Researcher: The surface this binder covers is one helix of the target, the strands beside it and a few loops, largely greasy with charged residues around the edges. The target is a thioesterase superfamily protein from Thermoproteaceae, and the binder is a 90-residue minibinder. Here are the two chains.
Target sequence: MGVIYFARYFVYADEAITSFMKERDIDIVKLEKEGIYFAVASAHCDYEKPIKYSDNCLVKVQVSRIGNTSVTFNFEIMANNEVVANGYIVYVLIDKEGKKKQLPGEIRKSLVKS
Starting design: GESPEDVLELLEKGKIEVLPPKGYEPGEFQIMAEVLEKYQKEVIELLRKVRDGEKEASVEVSFKGERYRITAIYDKEKKRYIIRFERLEN

Co-folded model of the target and the binder:
């Protein structure tokens, strides 16, 4: 484990977002078998406080924007009941050739339900 | 050093944005994280260079048989550090 925590936080956020989508019946593995991929278009992380490597972290995620071919998730990393980092990841839907695809209506509907 | 406090000192100048490789390959985010962690000393040095006035700094590294370029830029308009991660072709 290194001191470049922002890379680790993006992995944690990505994992939390995957779980968020699975809870809403968006199964990324199934979509990939159908030739539909969520690709990371950009990611941003602001560090608020240092944490020790051994601290337990909680990741909170929420949908912040739904575009035509993209979805943005905000995330917060919490340790010891304090926000230690926050940021966002932008995903774009693409096919096998990397061409952008519109979000299917069912996926869009699933992303907005509470 | 290479402590969380060193990273926080960099963030006094701006927040960090990451640009993934062009082509949007599955799994690239995980690969990017692994490379940046392995070469964290180099990444911190790139960020220090652009914090201290260089317009852009980069390094080429190898990971699992592939070559990558890591580029740091300080974007004055956005007041952000930008880390660009590129897989290099053979």
What holds the starting design in place?

Modeller: Mostly greasy contact. In the binder's first strand, I16 and V18 reach target F6, and V18 also touches target F10. In its second helix, F29 lies against target F10, D14, V40, A43 and I89, while A33 and L36 rest on target A7. Polar contacts sit around this: binder K15 lies against target D46, and binder E37 forms a salt bridge with target R8. Every structure here is computed, and each effect is read from a prediction model's score for the interface, not from an experiment. Whether any of these designs really binds is unknown.

Researcher: Take the first mutant, Q30K + A33L. Both positions are in the binder's second helix, facing the target's helix. What happens?

Modeller: It is expected to enhance affinity, by a large margin, and becomes the current lead. Q30 has only marginal contact with target V11, whereas K30 forms a salt bridge with target D14. A33 touches target A7, while L33 reaches target F10 and V11. The likely reason is a larger greasy side chain plus a charge opposite an acid, but the pose also shifts, so the gain can't be divided between the two mutations.

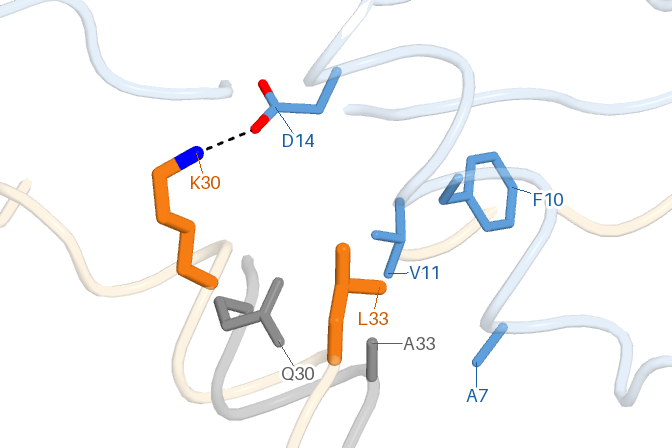
Close-up of Q30K + A33L, with the old side chains in gray, the new ones in orange and target residues A7, F10, V11 and D14 in blue. Each close-up shows one of several predicted models, with close polar atoms joined by dashes; some don't hold up in repeat predictions, and the text doesn't count them.

Researcher: Next, L11F + Y24R on that lead. L11 is in the first helix and touches target F6. Y24 is in a loop, against target A39, A41, V92, I94 and K100. Does arginine suit that spot?

Modeller: The mutant comes out behind in the prediction, so the lead stays. R24 keeps only target I94 and sits near target K100, probably a poor match because both are positively charged. F11 moves to target Y47 and K49. Contacts made by binder G14 and L36 disappear too, and the two mutations aren't separated.

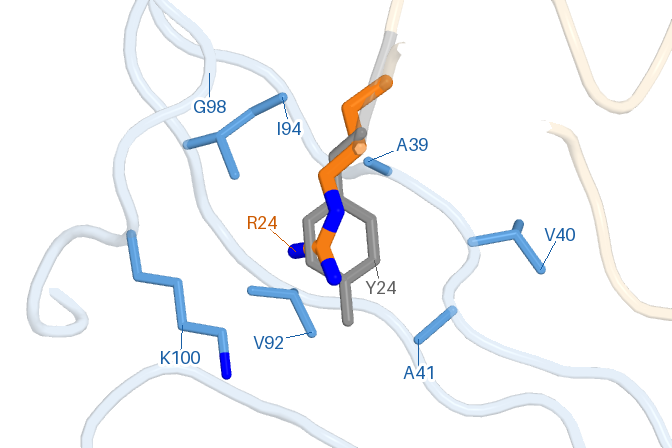
Close-up of Y24R, with target residues A39, V40, A41, V92, I94, G98 and K100 drawn.

Researcher: Then a gentler change at the same loop position: Y24F + P26Y. P26 is nearby and rests on target Y37 and I94.

Modeller: This pair is expected to reduce affinity, and the lead is unchanged. F24 has only slight contact with target A39 and V40. Y26 gains hydrogen bonds to target D14 and T18 and touches target F38 and Y91, but gives up Y37 and I94. The new polar contacts apparently don't make up for the lost greasy ones.

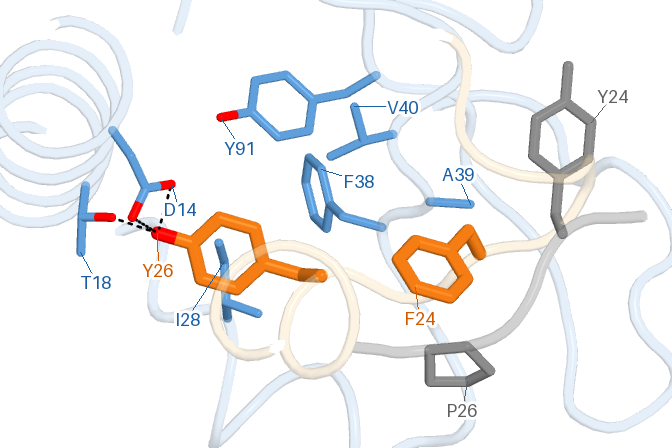
Close-up of Y24F + P26Y, with target residues D14, T18, I28, F38, A39, V40 and Y91 drawn.

Researcher: What about I16A + Y24I? In the current lead, I16 sits mid-strand, touching target F6 and Y47 while its backbone pairs with target C45.

Modeller: A large predicted loss; neither mutation is carried forward. A16 keeps the backbone pairing with C45 but no longer covers F6 or Y47, most simply because alanine is so small. I24 holds on to target A39, A41 and I94 and loses V92 and K100. Both sites lose contact, so the blame can't be assigned to one.

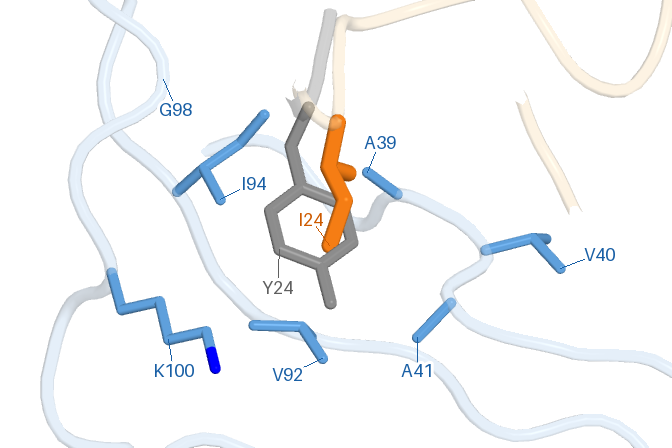
Close-up of Y24I, with target residues A39, V40, A41, V92, I94, G98 and K100 drawn.

Researcher: Now the charged edge: E12K + K15Y. E12 is in the loop before the first strand, with marginal contact to target Y47, E48 and P50. K15, in the strand, forms a salt bridge with target D46.

Modeller: The mutant is predicted to be deleterious, and the lead stands. Y15 rests on target H44 instead, and K12 has no steady contact with the target. Tyrosine carries no positive charge to offer D46, which may be part of the loss. The backbone pairing between binder G14 and target Y47 goes as well.

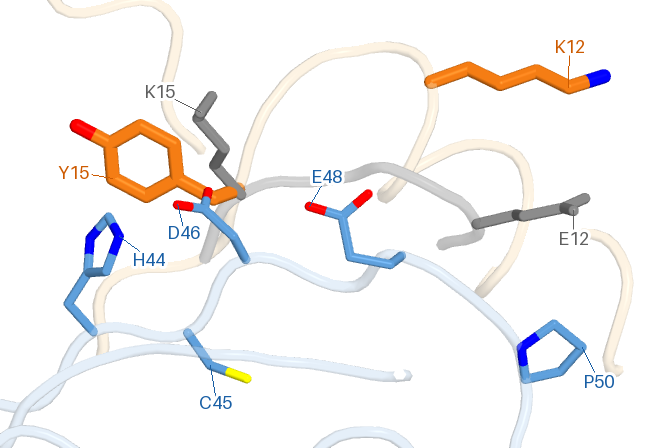
Close-up of E12K + K15Y, with target residues H44, C45, D46, E48 and P50 drawn.

Researcher: E37L + R80Y next. E37, in the second helix, touches target Y5 and forms a salt bridge with target R8. R80, in the fourth strand, hydrogen-bonds to target H44.

Modeller: This one is expected to hurt badly, so both original residues are kept. The model can't place the mutant on the target with any confidence, leaving no new contacts to compare. Leucine and tyrosine both remove a charge, and E37L would cost the salt bridge with R8, but which change matters more is open.

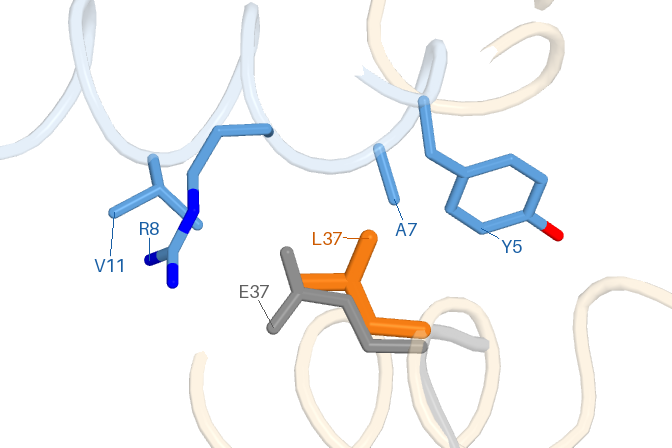
Close-up of E37L, laid onto the earlier design's pose, with target residues Y5, A7, R8 and V11 drawn.

Researcher: If alanine is small at position 16, what does a very large side chain do? The mutant is E12K + I16W.

Modeller: It comes out far behind in the prediction, and the lead holds. W16 keeps target Y47 and the backbone pairing with C45 but loses target F6, perhaps because tryptophan is too bulky for the space. K12 still has only marginal contact, with target Y47 and E48. Binder L36 also leaves F6, and G14 loses its pairing with Y47.

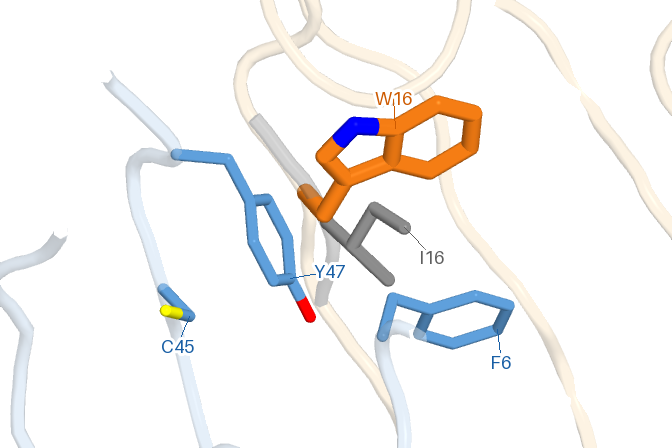
Close-up of I16W, with target residues F6, C45 and Y47 drawn.

Researcher: And E12D + V18S? V18 is further along the first strand, against target F10, with its backbone paired to target A43.

Modeller: Affinity is expected to fall sharply, and the mutant is set aside. S18 keeps the backbone pairing but loses F10, consistent with a small polar side chain being a poor partner for an aromatic ring. D12 makes no steady contact, though E12 made little to begin with. The two mutations remain untested apart.

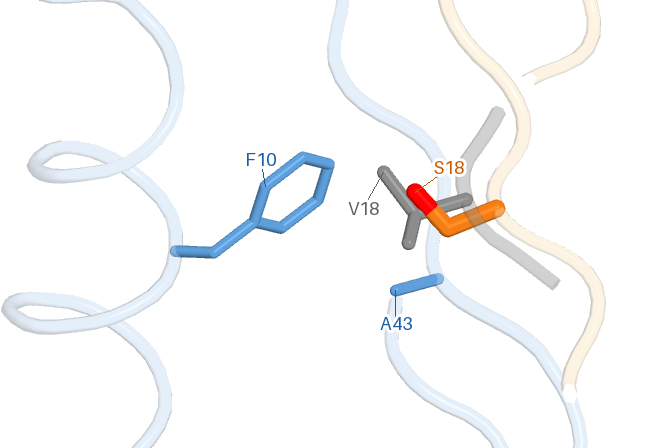
Close-up of V18S, with target residues F10 and A43 drawn.

Researcher: Back to position 16 with an aromatic of intermediate size: I16F + P20R. P20 follows the strand and rests on target V40.

Modeller: A predicted loss, so the lead doesn't change. F16 keeps target F6 and the backbone pairing with C45 but drops Y47. R20 swaps greasy contact for a side-chain hydrogen bond to the backbone of V40. K15 also loses its salt bridge with target D46, which may contribute.

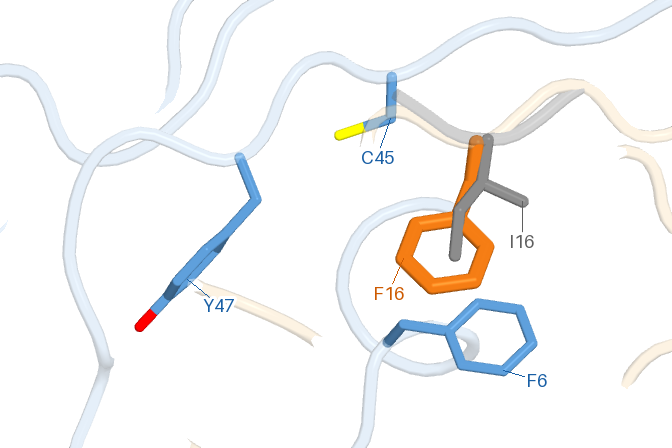
Close-up of I16F, with target residues F6, C45 and Y47 drawn.

Researcher: Now E5F + I16M. E5 is in the first helix and has no steady contact with the target. Methionine is long and flexible, without a ring.

Modeller: The mutant comes out ahead in the prediction and becomes the current lead, carrying these two mutations along with K30 and L33. M16 keeps target F6, Y47 and the backbone pairing with C45, and adds target F10. F5 now touches target V3. The added greasy contact plausibly helps, though how much each mutation gives is unknown.

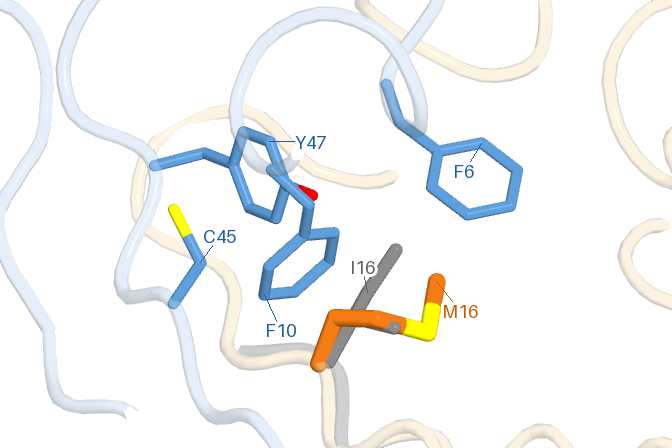
Close-up of I16M, with target residues F6, F10, C45 and Y47 drawn.

Researcher: On this new lead, M16G + E17L. E17 is the next residue in the strand and rests on target H44.

Modeller: Predicted to be deleterious; M16 and E17 stay. G16, with no side chain to speak of, has only slight contact with target H44, C45 and D46. L17 takes over target F6 and F10 and the backbone pairing with C45, so the strand's contacts rearrange. In the process K15 loses target D46 altogether, and G14 loses its pairing with Y47.

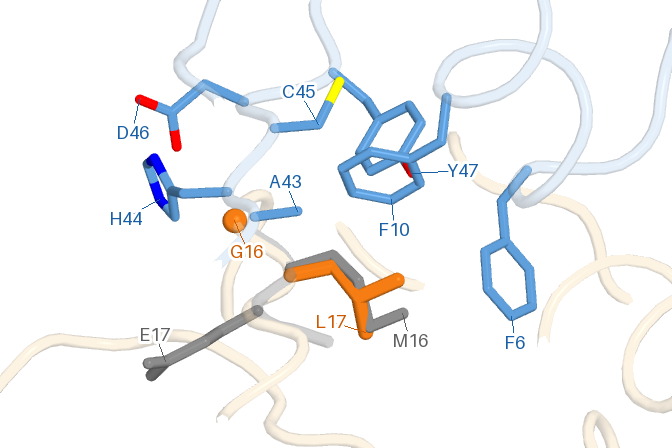
Close-up of M16G + E17L, with target residues F6, F10, A43, H44, C45, D46 and Y47 drawn.

Researcher: What if E17L comes with Y24F instead, leaving M16 alone?

Modeller: That mutant is predicted to be neutral, so the lead is kept as it is. F24 retains all of tyrosine's partners: target A39, A41, V92, I94 and K100. The two side chains differ only by a hydroxyl, which fits the small effect. L17 has just marginal contact with target S42, A43 and H44, at no evident cost.

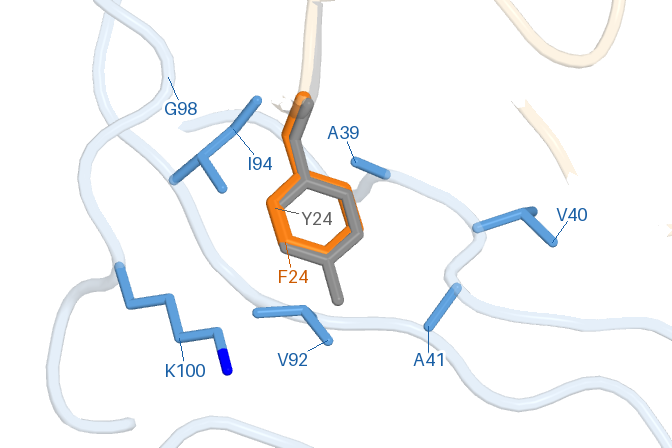
Close-up of Y24F, with target residues A39, V40, A41, V92, I94, G98 and K100 drawn.

Researcher: Then L11I + I44K. L11 now has only slight contact with target Y47, while I44, in the third helix, rests on target Y5.

Modeller: A steep predicted drop, and the lead remains. I11 behaves much like L11. K44 has no steady contact, so Y5 loses a greasy neighbor to a charged side chain, the likelier source of trouble, though not an isolated one. M16 also loses F10, and K15 its salt bridge with D46.

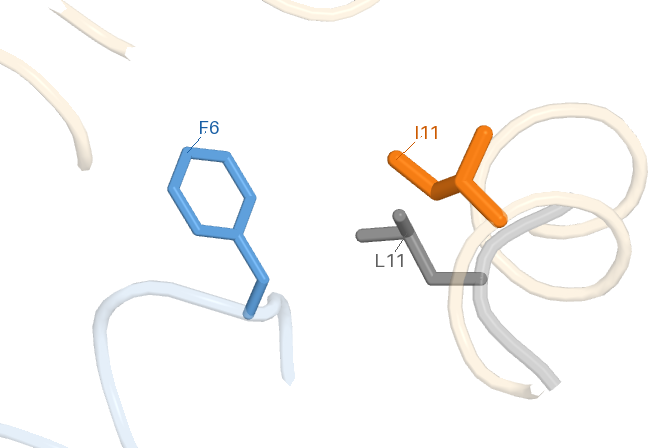
Close-up of L11I, with target residue F6 drawn.

Researcher: M16G + Y24F puts glycine back in the strand, this time with E17 intact.

Modeller: This is expected to reduce affinity greatly, so M16 is retained. G16 still pairs through its backbone with target C45, but nothing covers target F6, F10 and Y47 from that position. F24 keeps only target A39 and I94 here. Loss of the methionine side chain is a reasonable suspect, given that Y24F was neutral alongside E17L.

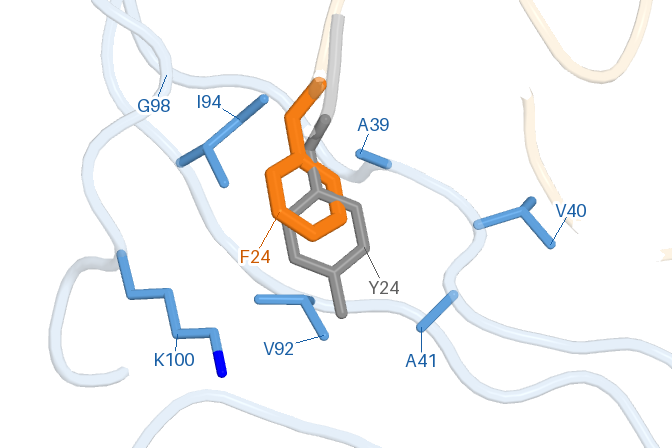
Close-up of Y24F in the mutant with M16G, with target residues A39, V40, A41, V92, I94, G98 and K100 drawn.

Researcher: F29L + E37N, then. F29 sits in the second helix against target F10, V40 and A43; E37 now has only slight contact with target Y5 and R8.

Modeller: The prediction turns strongly against it, and neither mutation is adopted. There is no reliable placement on the target, so new contacts can't be read. Leucine is smaller than phenylalanine and lacks its ring, which may leave F10 less well covered, but E37N could share the blame.

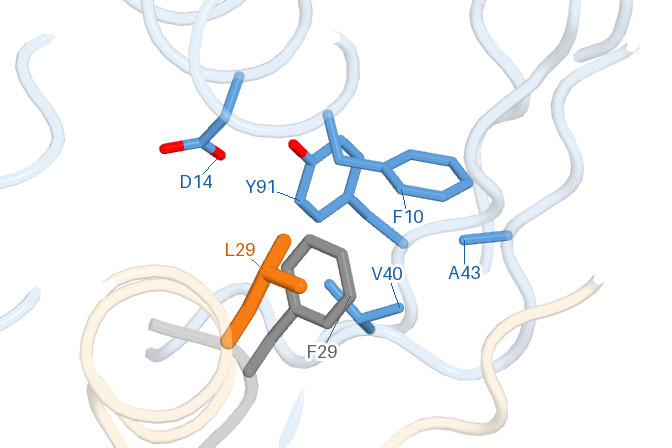
Close-up of F29L, with target residues F10, D14, V40, A43 and Y91 drawn.

Researcher: How about G14A + K30E? G14 pairs through its backbone with target Y47, and K30 holds the salt bridge with target D14.

Modeller: Little change is predicted, and the lead stays. A14 keeps the backbone pairing. E30 puts a negative charge close to D14, and M16 loses F10, yet the score hardly moves. The contacts don't explain that, but it suggests the K30 salt bridge isn't essential.

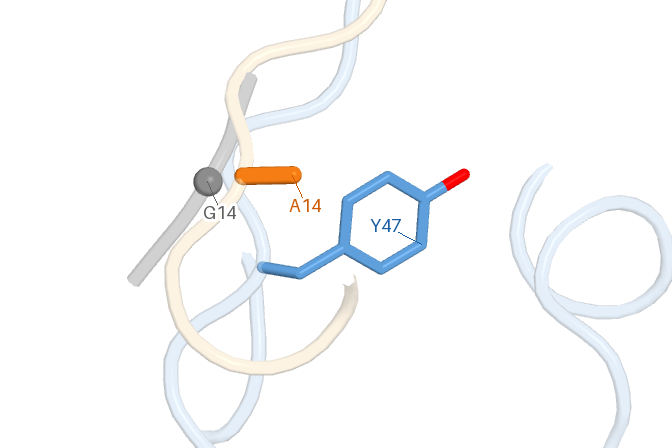
Close-up of G14A, with target residue Y47 drawn.

Researcher: And P4T + L33G? P4, in the first helix, rests on target Y5; L33 covers target F10 and V11.

Modeller: A large loss is predicted, and both residues are kept. The model finds no dependable position for this mutant on the target. Glycine removes the whole greasy side chain at 33, a plausible cause, but P4T isn't tested separately.

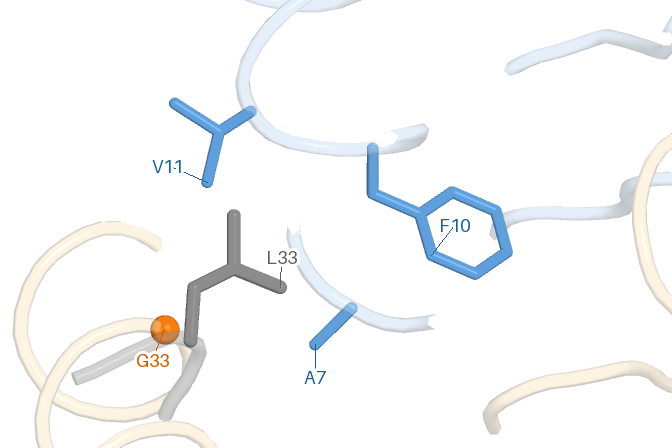
Close-up of L33G, laid onto the earlier design's pose, with target residues A7, F10 and V11 drawn.

Researcher: Finally, K15M + Y24I.

Modeller: It is expected to hurt considerably, so the lead is unchanged. M15 rests on target H44 and, being uncharged, can't keep the salt bridge with target D46. I24 retains target A39, A41 and V92 but loses I94 and K100. Either site could be responsible.

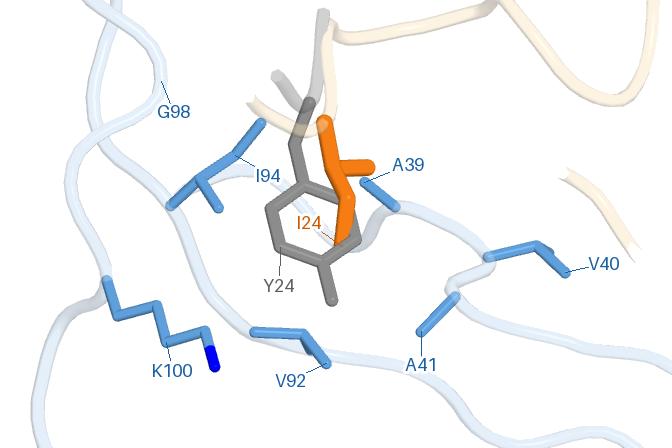
Close-up of Y24I in the mutant with K15M, with target residues A39, V40, A41, V92, I94, G98 and K100 drawn.

Researcher: So which design ends up on top?

Modeller: The one carrying E5F, I16M, Q30K and A33L, with a large predicted gain over the start.
Final design: GESPFDVLELLEKGKMEVLPPKGYEPGEFKIMLEVLEKYQKEVIELLRKVRDGEKEASVEVSFKGERYRITAIYDKEKKRYIIRFERLEN

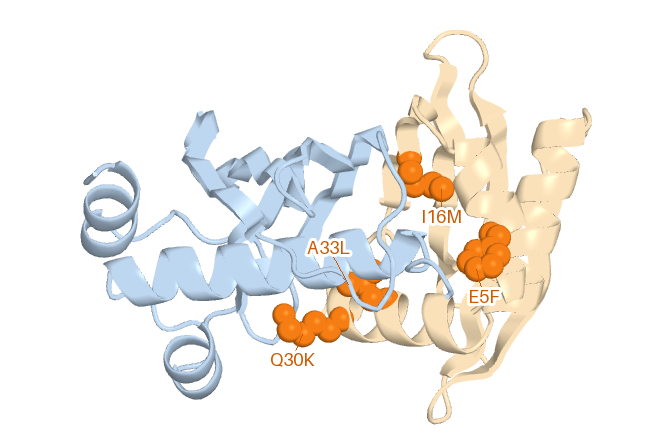
The whole final complex, target in pale blue and binder in pale orange, with the side chains that differ from the start as orange spheres.

Researcher: What does this target want from a binder?

Modeller: The predictions favor a greasy core around target F6 and F10. At position 16, methionine does best; alanine, glycine, phenylalanine and tryptophan all sit in mutants that lose. V18, F29 and L33 also serve this core, and shrinking them, or making 18 polar, coincides with large losses. Position 44 favors a greasy residue against target Y5.

Position 24 favors a broad aromatic. Phenylalanine can stand in for tyrosine, though its result depends on its companions, while isoleucine and arginine appear only in losing mutants. At the edge, K15 is worth keeping opposite target D46: both uncharged replacements coincide with losses. E37, near target R8, also looks worth keeping. Position 30 is more forgiving, and so is 17 while M16 is in place.

What to avoid is trimming the core, forcing large rings into position 16, or putting positive charge beside target K100. Since the mutations come in pairs, these are leanings, not proven rules.